Q: What is the target, and where does the binder sit on it?

A: It is a histidine kinase from Pseudomonadota, possibly just one domain of it. The site combines loops rich in charged residues with neighbouring strands and a little helix. The minibinder, 79 residues long, meets it mainly through its second helix and the loop that follows.

Q: These are the starting sequences.

Target: MKPIIPRFLITLISASMFNYAYALEKSTEAEAIALIQKAQEYLKKNGMEKSIQEFNRLDSPFNSLSEMNKKGDLYLFSVDSKGYQAIHGKNPKIPGKVMLDMRDSDGVYIIKDLIKACMESKDGKGWTQYRWPNPVSKEVEVKRGYIEKVAGVDMCLGTGIYK

Binder: MKKEKKLKMAAEVKELLREIIKYPDRENLGIIEYLIFALAESGDFDEDDYPFIDPDSTKEEYKEVLEVIEKYEKKIKKQ

Computed backbone of the complex, before any changes:
């Protein structure tokens, strides 16, 4: 039904574009931080082995549309100090790999920047920026990666939002 | 992602894969890894035909990925 695009509906297309904006709405910094807080709580309660299994499930509430991921564009990933990635919520080929030299189209060393933001930050927390596919739009977009150090282990746990 | 953009990305990745199969270049491997990720996560690949390379990938694995991307291109052109 496409008669919602007459010019008066351009004002209503402004309202429809608000609805499209909500359907294409992107997770916020606060939502990314909240997702990582929930992941850290899960890890503390369930231990590393069970958490790695859950965080690698493509249909996990951490990696897909859910109450804690209401826009569906958040997913978990991890990196340790050597670039080893135990967790990737969208690409099942990544867990178990070391991919330190990966560079985006702007020449950004994605994994090295994540390690730096996590391991060299004052609080064990930080943000990075790189180009990456948005799992909702399926387009390469600018992504801001939020990453936190996991207490007591050599692991940084992160998620990303799209600008 | 639009059909034309999918085909353009696929063609670009294929060209780079052919080049690195012929003249291995570890310095550019990180760029190729990224582009394959971008294509795989942006495209509609079958679960069993998901393209992937890493620093430990062999020449035969590069050729396998090249075949996967060629299969993908044929699928997209039929649409």
């Amino acid at each position: 039904m496409k008669p919602i695009i007459p010019r008066f509906l351009i004002t209503l297309i402004s309202a429809s574009m608000f609805n499209y904006a909500y359907a294409l709405e992107k997770s916020t910094e606060a939502e990314a931080i909240a997702l990582i807080q929930k992941a850290q709580e899960y890890l503390k309660k369930n231990g590393m082995e069970k958490s790695i299994q859950e965080f690698n499930r493509l249909d996990s509430p951490f990696n897909s549309l859910s109450e804690m991921n209401k826009k569906g564009d958040l997913y978990l990933f991890s990196v340790d100090s050597k670039g080893y990635q135990a967790i990737h919520g969208k690409n099942p080929k990544i867990p178990g790999k070391v991919m330190l030299d990966m560079r985006d189209s702007d020449g950004v060393y994605i994994i090295k920047d994540l390690i730096k933001a996590c391991m060299e930050s004052k609080d064990g927390k930080g943000w990075t920026q790189y180009r990456w596919p948005n799992p909702v739009s399926k387009e390469v977009e600018v992504k801001r990666g939020y990453i936190e150090k996991v207490a007591g282990v050599d692991m940084c746990l992160g998620t990303g939002i799209y600008k | 992602m639009k059909k034309e953009k999918k085909l353009k990305m696929a063609a670009e990745v294929k060209e780079l894969l052919r080049e690195i199969i012929k003249y291995p270049d570890r310095e550019n491997l990180g760029i190729i890894e990224y582009l394959i990720f971008a294509l795989a996560e942006s495209g509609d690949f079958d679960e069993d035909d998901y393209p992937f390379i890493d620093p430990d990938s062999t020449k035969e694995e590069y050729k396998e990925v090249l075949e996967v991307i060629e299969k993908y291109e044929k699928k997209i052109k039929k649409q």

How are changes to the binder judged?

A: Each round is compared with the working design, the best so far. All structures and shifts in binding come from computation, not measurement.

Q: Is the Y50V variant going to bind the target worse?

A: Yes, it is predicted to. Tyr50, in the binder's loop, lies against the target's Asn91 and Lys93, while the shorter valine reaches only Lys93. Binder Gly30 also loses its backbone hydrogen bond to target Arg103, so the cost may extend beyond the loop.

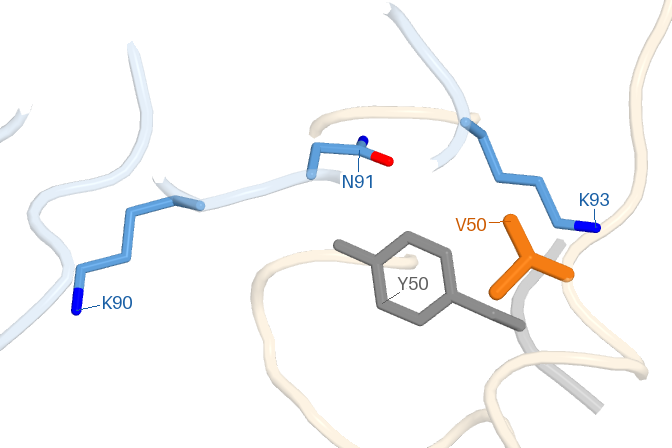
Y50V near target Lys90, Asn91 and Lys93, with the old side chain gray, the new one orange and target residues blue. Dashes in these pictures mark polar contacts in a single prediction; a bond that most other predictions lack is treated as absent in the text.

Q: Assuming G30K were built, would it beat the working design?

A: Probably not; it is expected to fall short. Gly30, in the second helix, makes that backbone-to-backbone bond with the target's Arg103. Lysine rests against target Asp101 instead, and although binder Glu27 gains a salt bridge to Arg103, this apparently does not compensate.

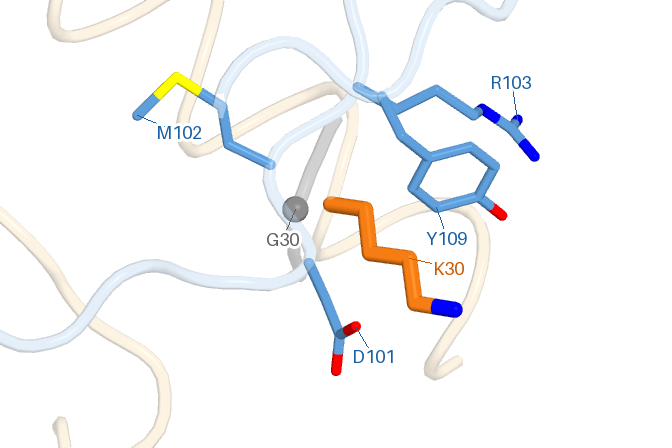
G30K beside target Asp101, Met102, Arg103 and Tyr109.

Q: Is G30L harmful or helpful?

A: Harmful, by the prediction. Leucine also trades the backbone bond for contact with target Asp101, and binder Ile31, Glu33 and Phe37 each lose some packing, despite new salt bridges nearby. A charged and a nonpolar side chain behave alike, suggesting that bulk keeps the backbones apart.

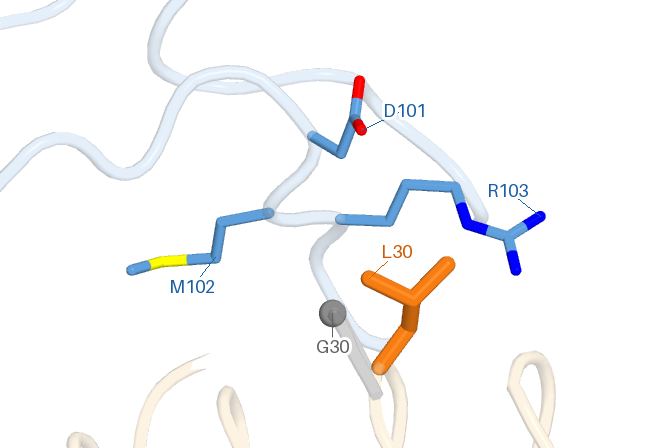
G30L beside target Asp101, Met102 and Arg103.

Q: Does binding get worse or better with E33D?

A: Worse, most likely. Glu33, in the second helix, leans on the target's Met99. Aspartate keeps the charge but is one carbon shorter and only grazes Met99 and Met102, so reach seems to matter here.

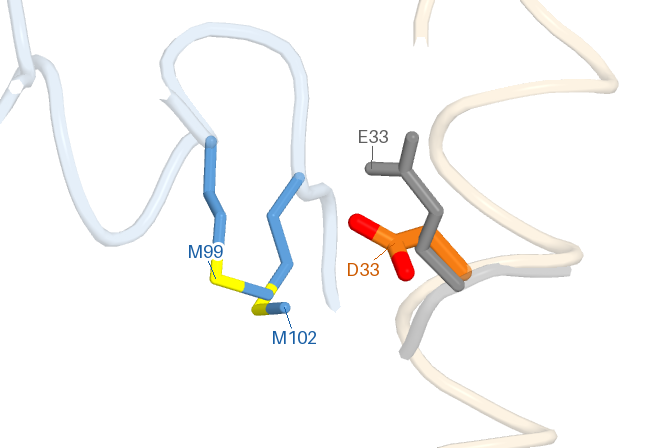
E33D with target Met99 and Met102.

Q: Is Y34W/E41Q/Y50T likely to hurt the interaction?

A: No, it should actually help, and this becomes the working design. In the second helix, Trp34 keeps tyrosine's hydrogen bond to the target's Arg131 backbone and its packing against Arg103, Asp104, Arg131 and Trp132. The larger ring gives up Ile110 but adds Met102, Ser105 and Val140.

Further along, Gln41 stays against target Pro133 but loses glutamate's hydrogen bond to Trp132. In the loop, Thr50 replaces tyrosine's packing with a backbone hydrogen bond to target Lys93. The broader tryptophan contact is a plausible benefit, but no single change can take the credit.

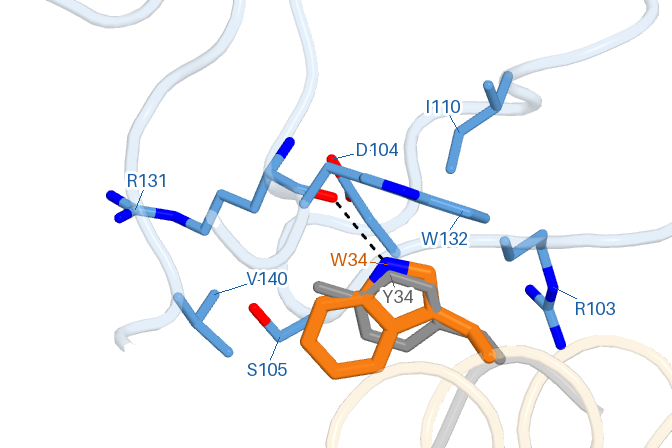
Y34W among target Arg103, Asp104, Ser105, Ile110, Arg131, Trp132 and Val140.

Q: Is the I20A variant going to bind worse?

A: No, about equally in the model, so Ile20 stays. This position in the first helix has no lasting contact with the target as either residue. Binder Glu27 gains a salt bridge to target Arg103, and binder Pro55 meets target Met99, without evident benefit.

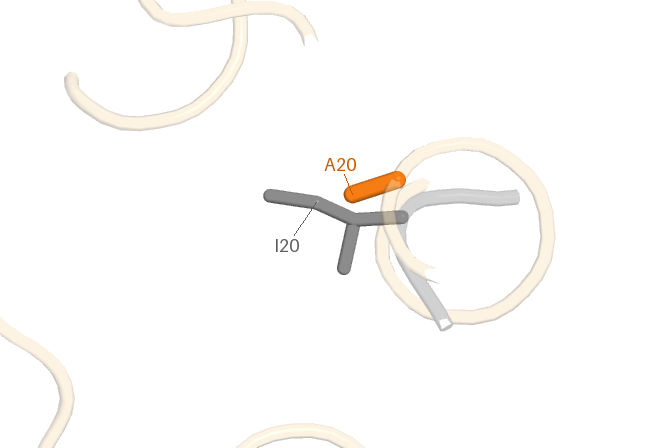
I20A, with no target residue close enough to draw.

Q: Would E33D/A38L/F52L, if built, outdo the working design?

A: Probably not; it is predicted to fall far short. Beforehand, Glu33 touches the target's Met99, Ala38 in the same helix just brushes Pro133 and Val140, and Phe52 in the loop covers Lys93, Ile94, Lys97 and Met99. The variant cannot be placed reliably on the target, so there are no new contacts to interpret. E33D has already fared poorly alone, but the blame cannot be divided.

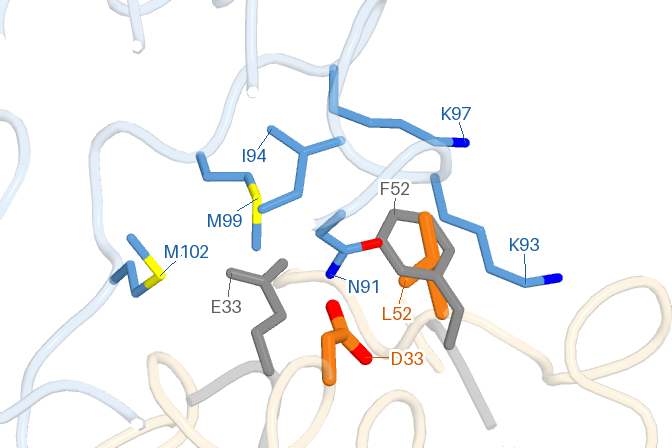
F52L and E33D with target Asn91, Lys93, Ile94, Lys97, Met99 and Met102.

Q: Is K5R/E33D/S42A helpful or harmful?

A: Very harmful, the prediction says. In the first helix, Arg5 forms a salt bridge with the target's Glu139, which lysine hardly reaches in the working design. Asp33 again slips away from target Met99, and Ala42, like serine, only skims target Lys138.

Binder Gln41 gains hydrogen bonds, but Phe37, Phe52 and Asp54 lose packing against the target's Trp132, Lys93 and Lys97, respectively. The added polar links seem a poor exchange for that fit.

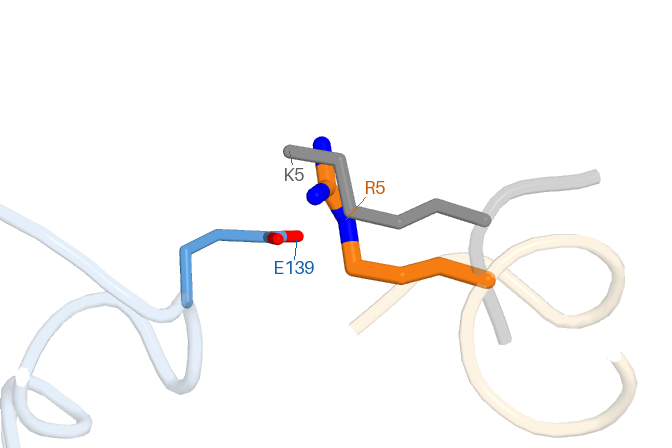
K5R with target Glu139.

Q: Does F37L make binding worse or better?

A: Better, most likely, and it is carried forward. Phe37, in the second helix, contacts the target's Asn91, Ile94 and Trp132. Leucine keeps the last two and exchanges Asn91 for Met102, giving it largely nonpolar company. Binder Ala38 now meets target Pro133, Gln41 hydrogen-bonds to Trp132, and Glu27 gains its salt bridge to Arg103. A smaller hydrophobic side chain may let the helix settle more comfortably.

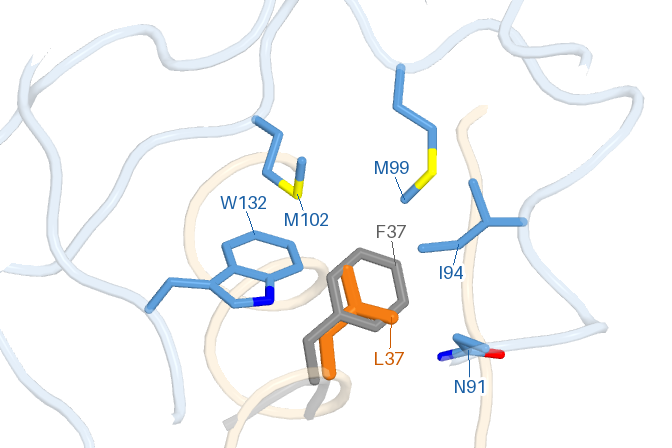
F37L among target Asn91, Ile94, Met99, Met102 and Trp132.

Q: Is F52L on its own likely to hurt?

A: Yes, it likely hurts a great deal. Leucine keeps phenylalanine's contacts with the target's Lys93, Ile94 and Met99 but misses Lys97, and binder Asp54 stops packing against that lysine too. Gains elsewhere do not rescue it. A flat aromatic ring can lie along lysine's hydrocarbon chain, which may explain its advantage here. This change could also account for much of the E33D/A38L/F52L result.

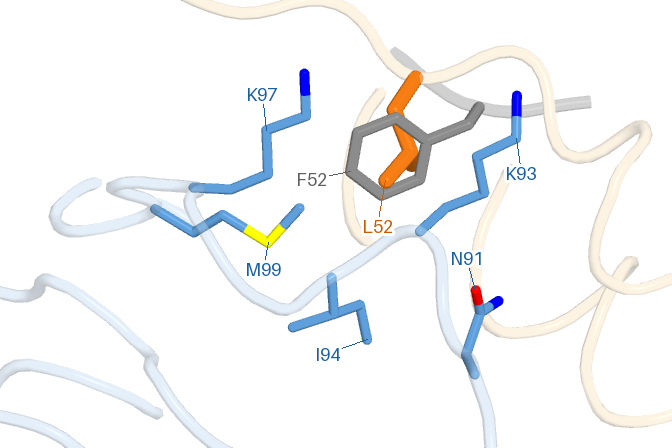
F52L with target Asn91, Lys93, Ile94, Lys97 and Met99.

Q: Will the G30A/L37Q/D54F variant bind worse?

A: Yes, far worse in the model. Ala30 preserves the backbone bond to the target's Arg103. Gln37 hydrogen-bonds to target Asn91, but puts a polar group against Ile94, Met99 and Trp132. In the loop, Phe54 retains aspartate's packing on target Lys97 and Met99 but cannot form its salt bridge with Lys97.

Binder Phe52 also lets go of target Ile94 and Lys97, and Glu27 loses its backbone bond to Arg103. The disturbed loop and the polar residue at 37 are both suspects, with neither isolated.

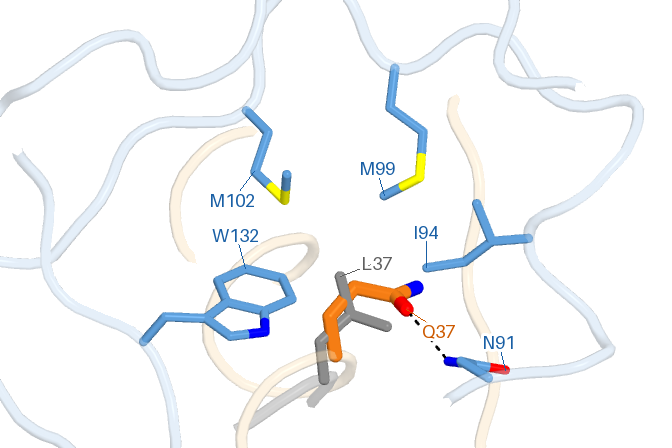
L37Q among target Asn91, Ile94, Met99, Met102 and Trp132.

Q: Assuming E27V/I31P/A38V were built, would it beat the working design?

A: Probably not; they are predicted to be even, so nothing is kept. All three sit in the second helix. Val27 gives up glutamate's salt bridge and backbone bond to the target's Arg103, while Pro31 touches Arg103 as isoleucine does. Val38 adds target Val140 to alanine's contact with Pro133. Gains and losses may cancel, or each may matter little.

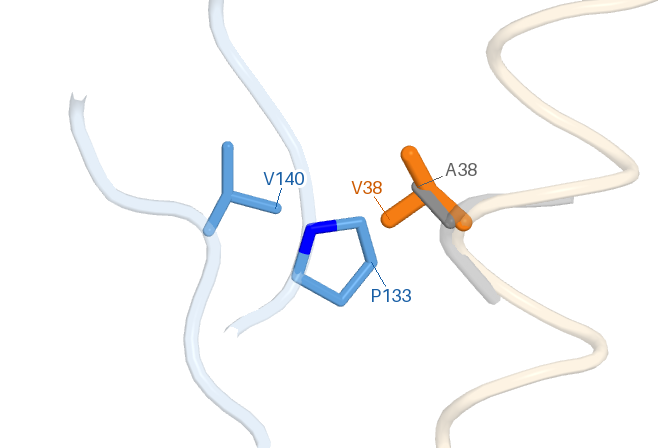
A38V with target Pro133 and Val140.

Q: Is L37I harmful or helpful?

A: Helpful, according to the prediction, and Ile37 enters the working design. Leucine touches the target's Ile94, Met102 and Trp132, but isoleucine keeps only Trp132. Binder Gln41 switches its hydrogen bond from Trp132 to target Asn91, and the Glu27 salt bridge and Ala38 packing disappear. The contacts do not explain this gain.

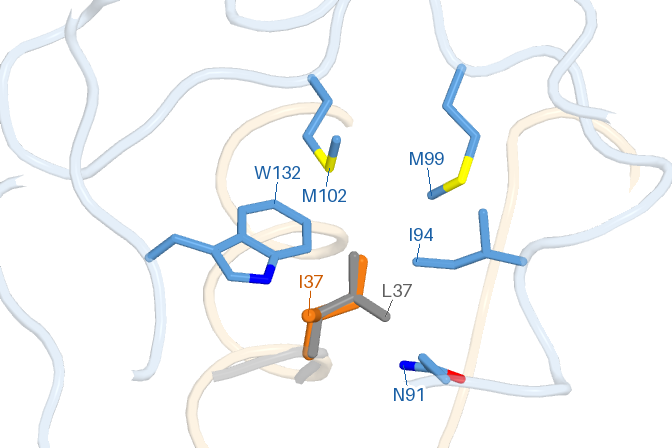
L37I among target Asn91, Ile94, Met99, Met102 and Trp132.

Q: Does binding get worse or better with F52D?

A: Worse, most likely. Aspartate forms a salt bridge with the target's Lys97 but abandons the ring's packing across Lys93, Ile94, Lys97 and Met99. Binder Lys5 also loses a salt bridge to target Glu139, and Glu33 leaves Met99. Despite the lysines, this patch seems to favor broad nonpolar cover over an opposite charge at 52.

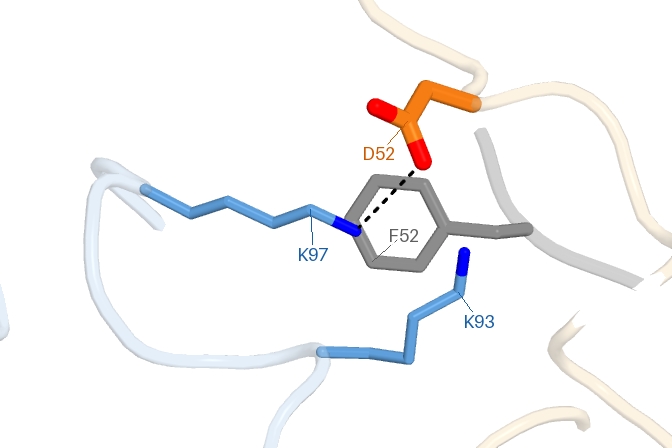
F52D with target Lys93 and Lys97, the old binder laid onto the new pose.

Q: Is E33Q/I37L/E47P likely to hurt the interaction?

A: Yes, it likely does. Gln33 adds target Met102 to its Met99 contact, and Leu37 spreads from Trp132 onto Ile94 and Met99. In the loop, Pro47 meets target Pro92, whereas glutamate only grazes Leu58. Against these gains, the binder loses hydrogen bonds from Gln41 to target Asn91 and from Glu27 to Arg103, plus the Lys5 salt bridge. Undoing the favorable L37I could be enough to explain the decline.

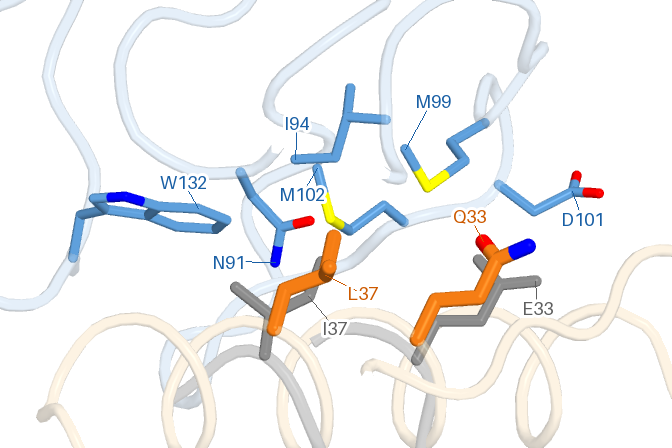
I37L and E33Q with target Asn91, Ile94, Met99, Asp101, Met102 and Trp132.

Q: Which design comes out best overall?

A: The one carrying Y34W/F37I/E41Q/Y50T. It is predicted to bind far better than the starting design, and its interface is modelled with confidence.

Final sequence: MKKEKKLKMAAEVKELLREIIKYPDRENLGIIEWLIIALAQSGDFDEDDTPFIDPDSTKEEYKEVLEVIEKYEKKIKKQ

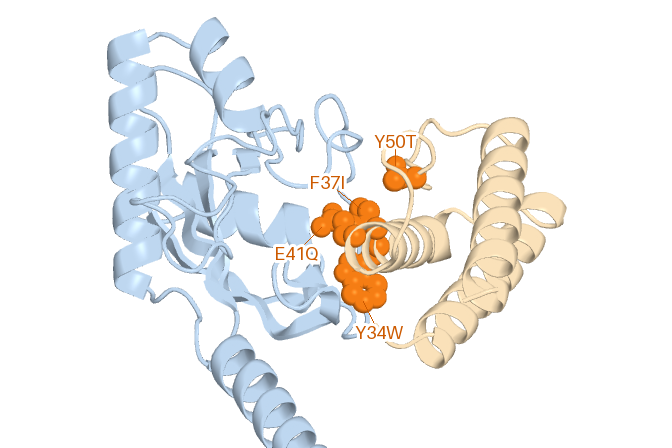
The final complex, with the target pale blue, the binder pale orange and side chains that differ from the start as orange spheres.

Q: What does this target want from a binder?

A: The predictions favor two anchors. One is the second helix, with a large aromatic at 34 spanning the target's Met102 to Ser105 loop and the strand at Arg131 and Trp132. They favor glycine at 30 for its backbone approach to Arg103, glutamate's reach at 33 toward Met99, and a branched hydrophobic residue at 37 against Trp132, with isoleucine ahead of leucine and leucine ahead of phenylalanine.

The other anchor is the loop, where Phe52 covers the target's Lys93, Ile94, Lys97 and Met99, and Asp54 pairs with Lys97. Binder Gln41 and Thr50 add hydrogen bonds to target Asn91 and Lys93, though their value, like that of Trp34, is seen only in combination.

The predictions disfavor bulk at 30, a shortened side chain at 33, valine in place of Tyr50, and losing the ring at 52. Extra salt bridges do not appear to make up for a poorer fit at these anchors.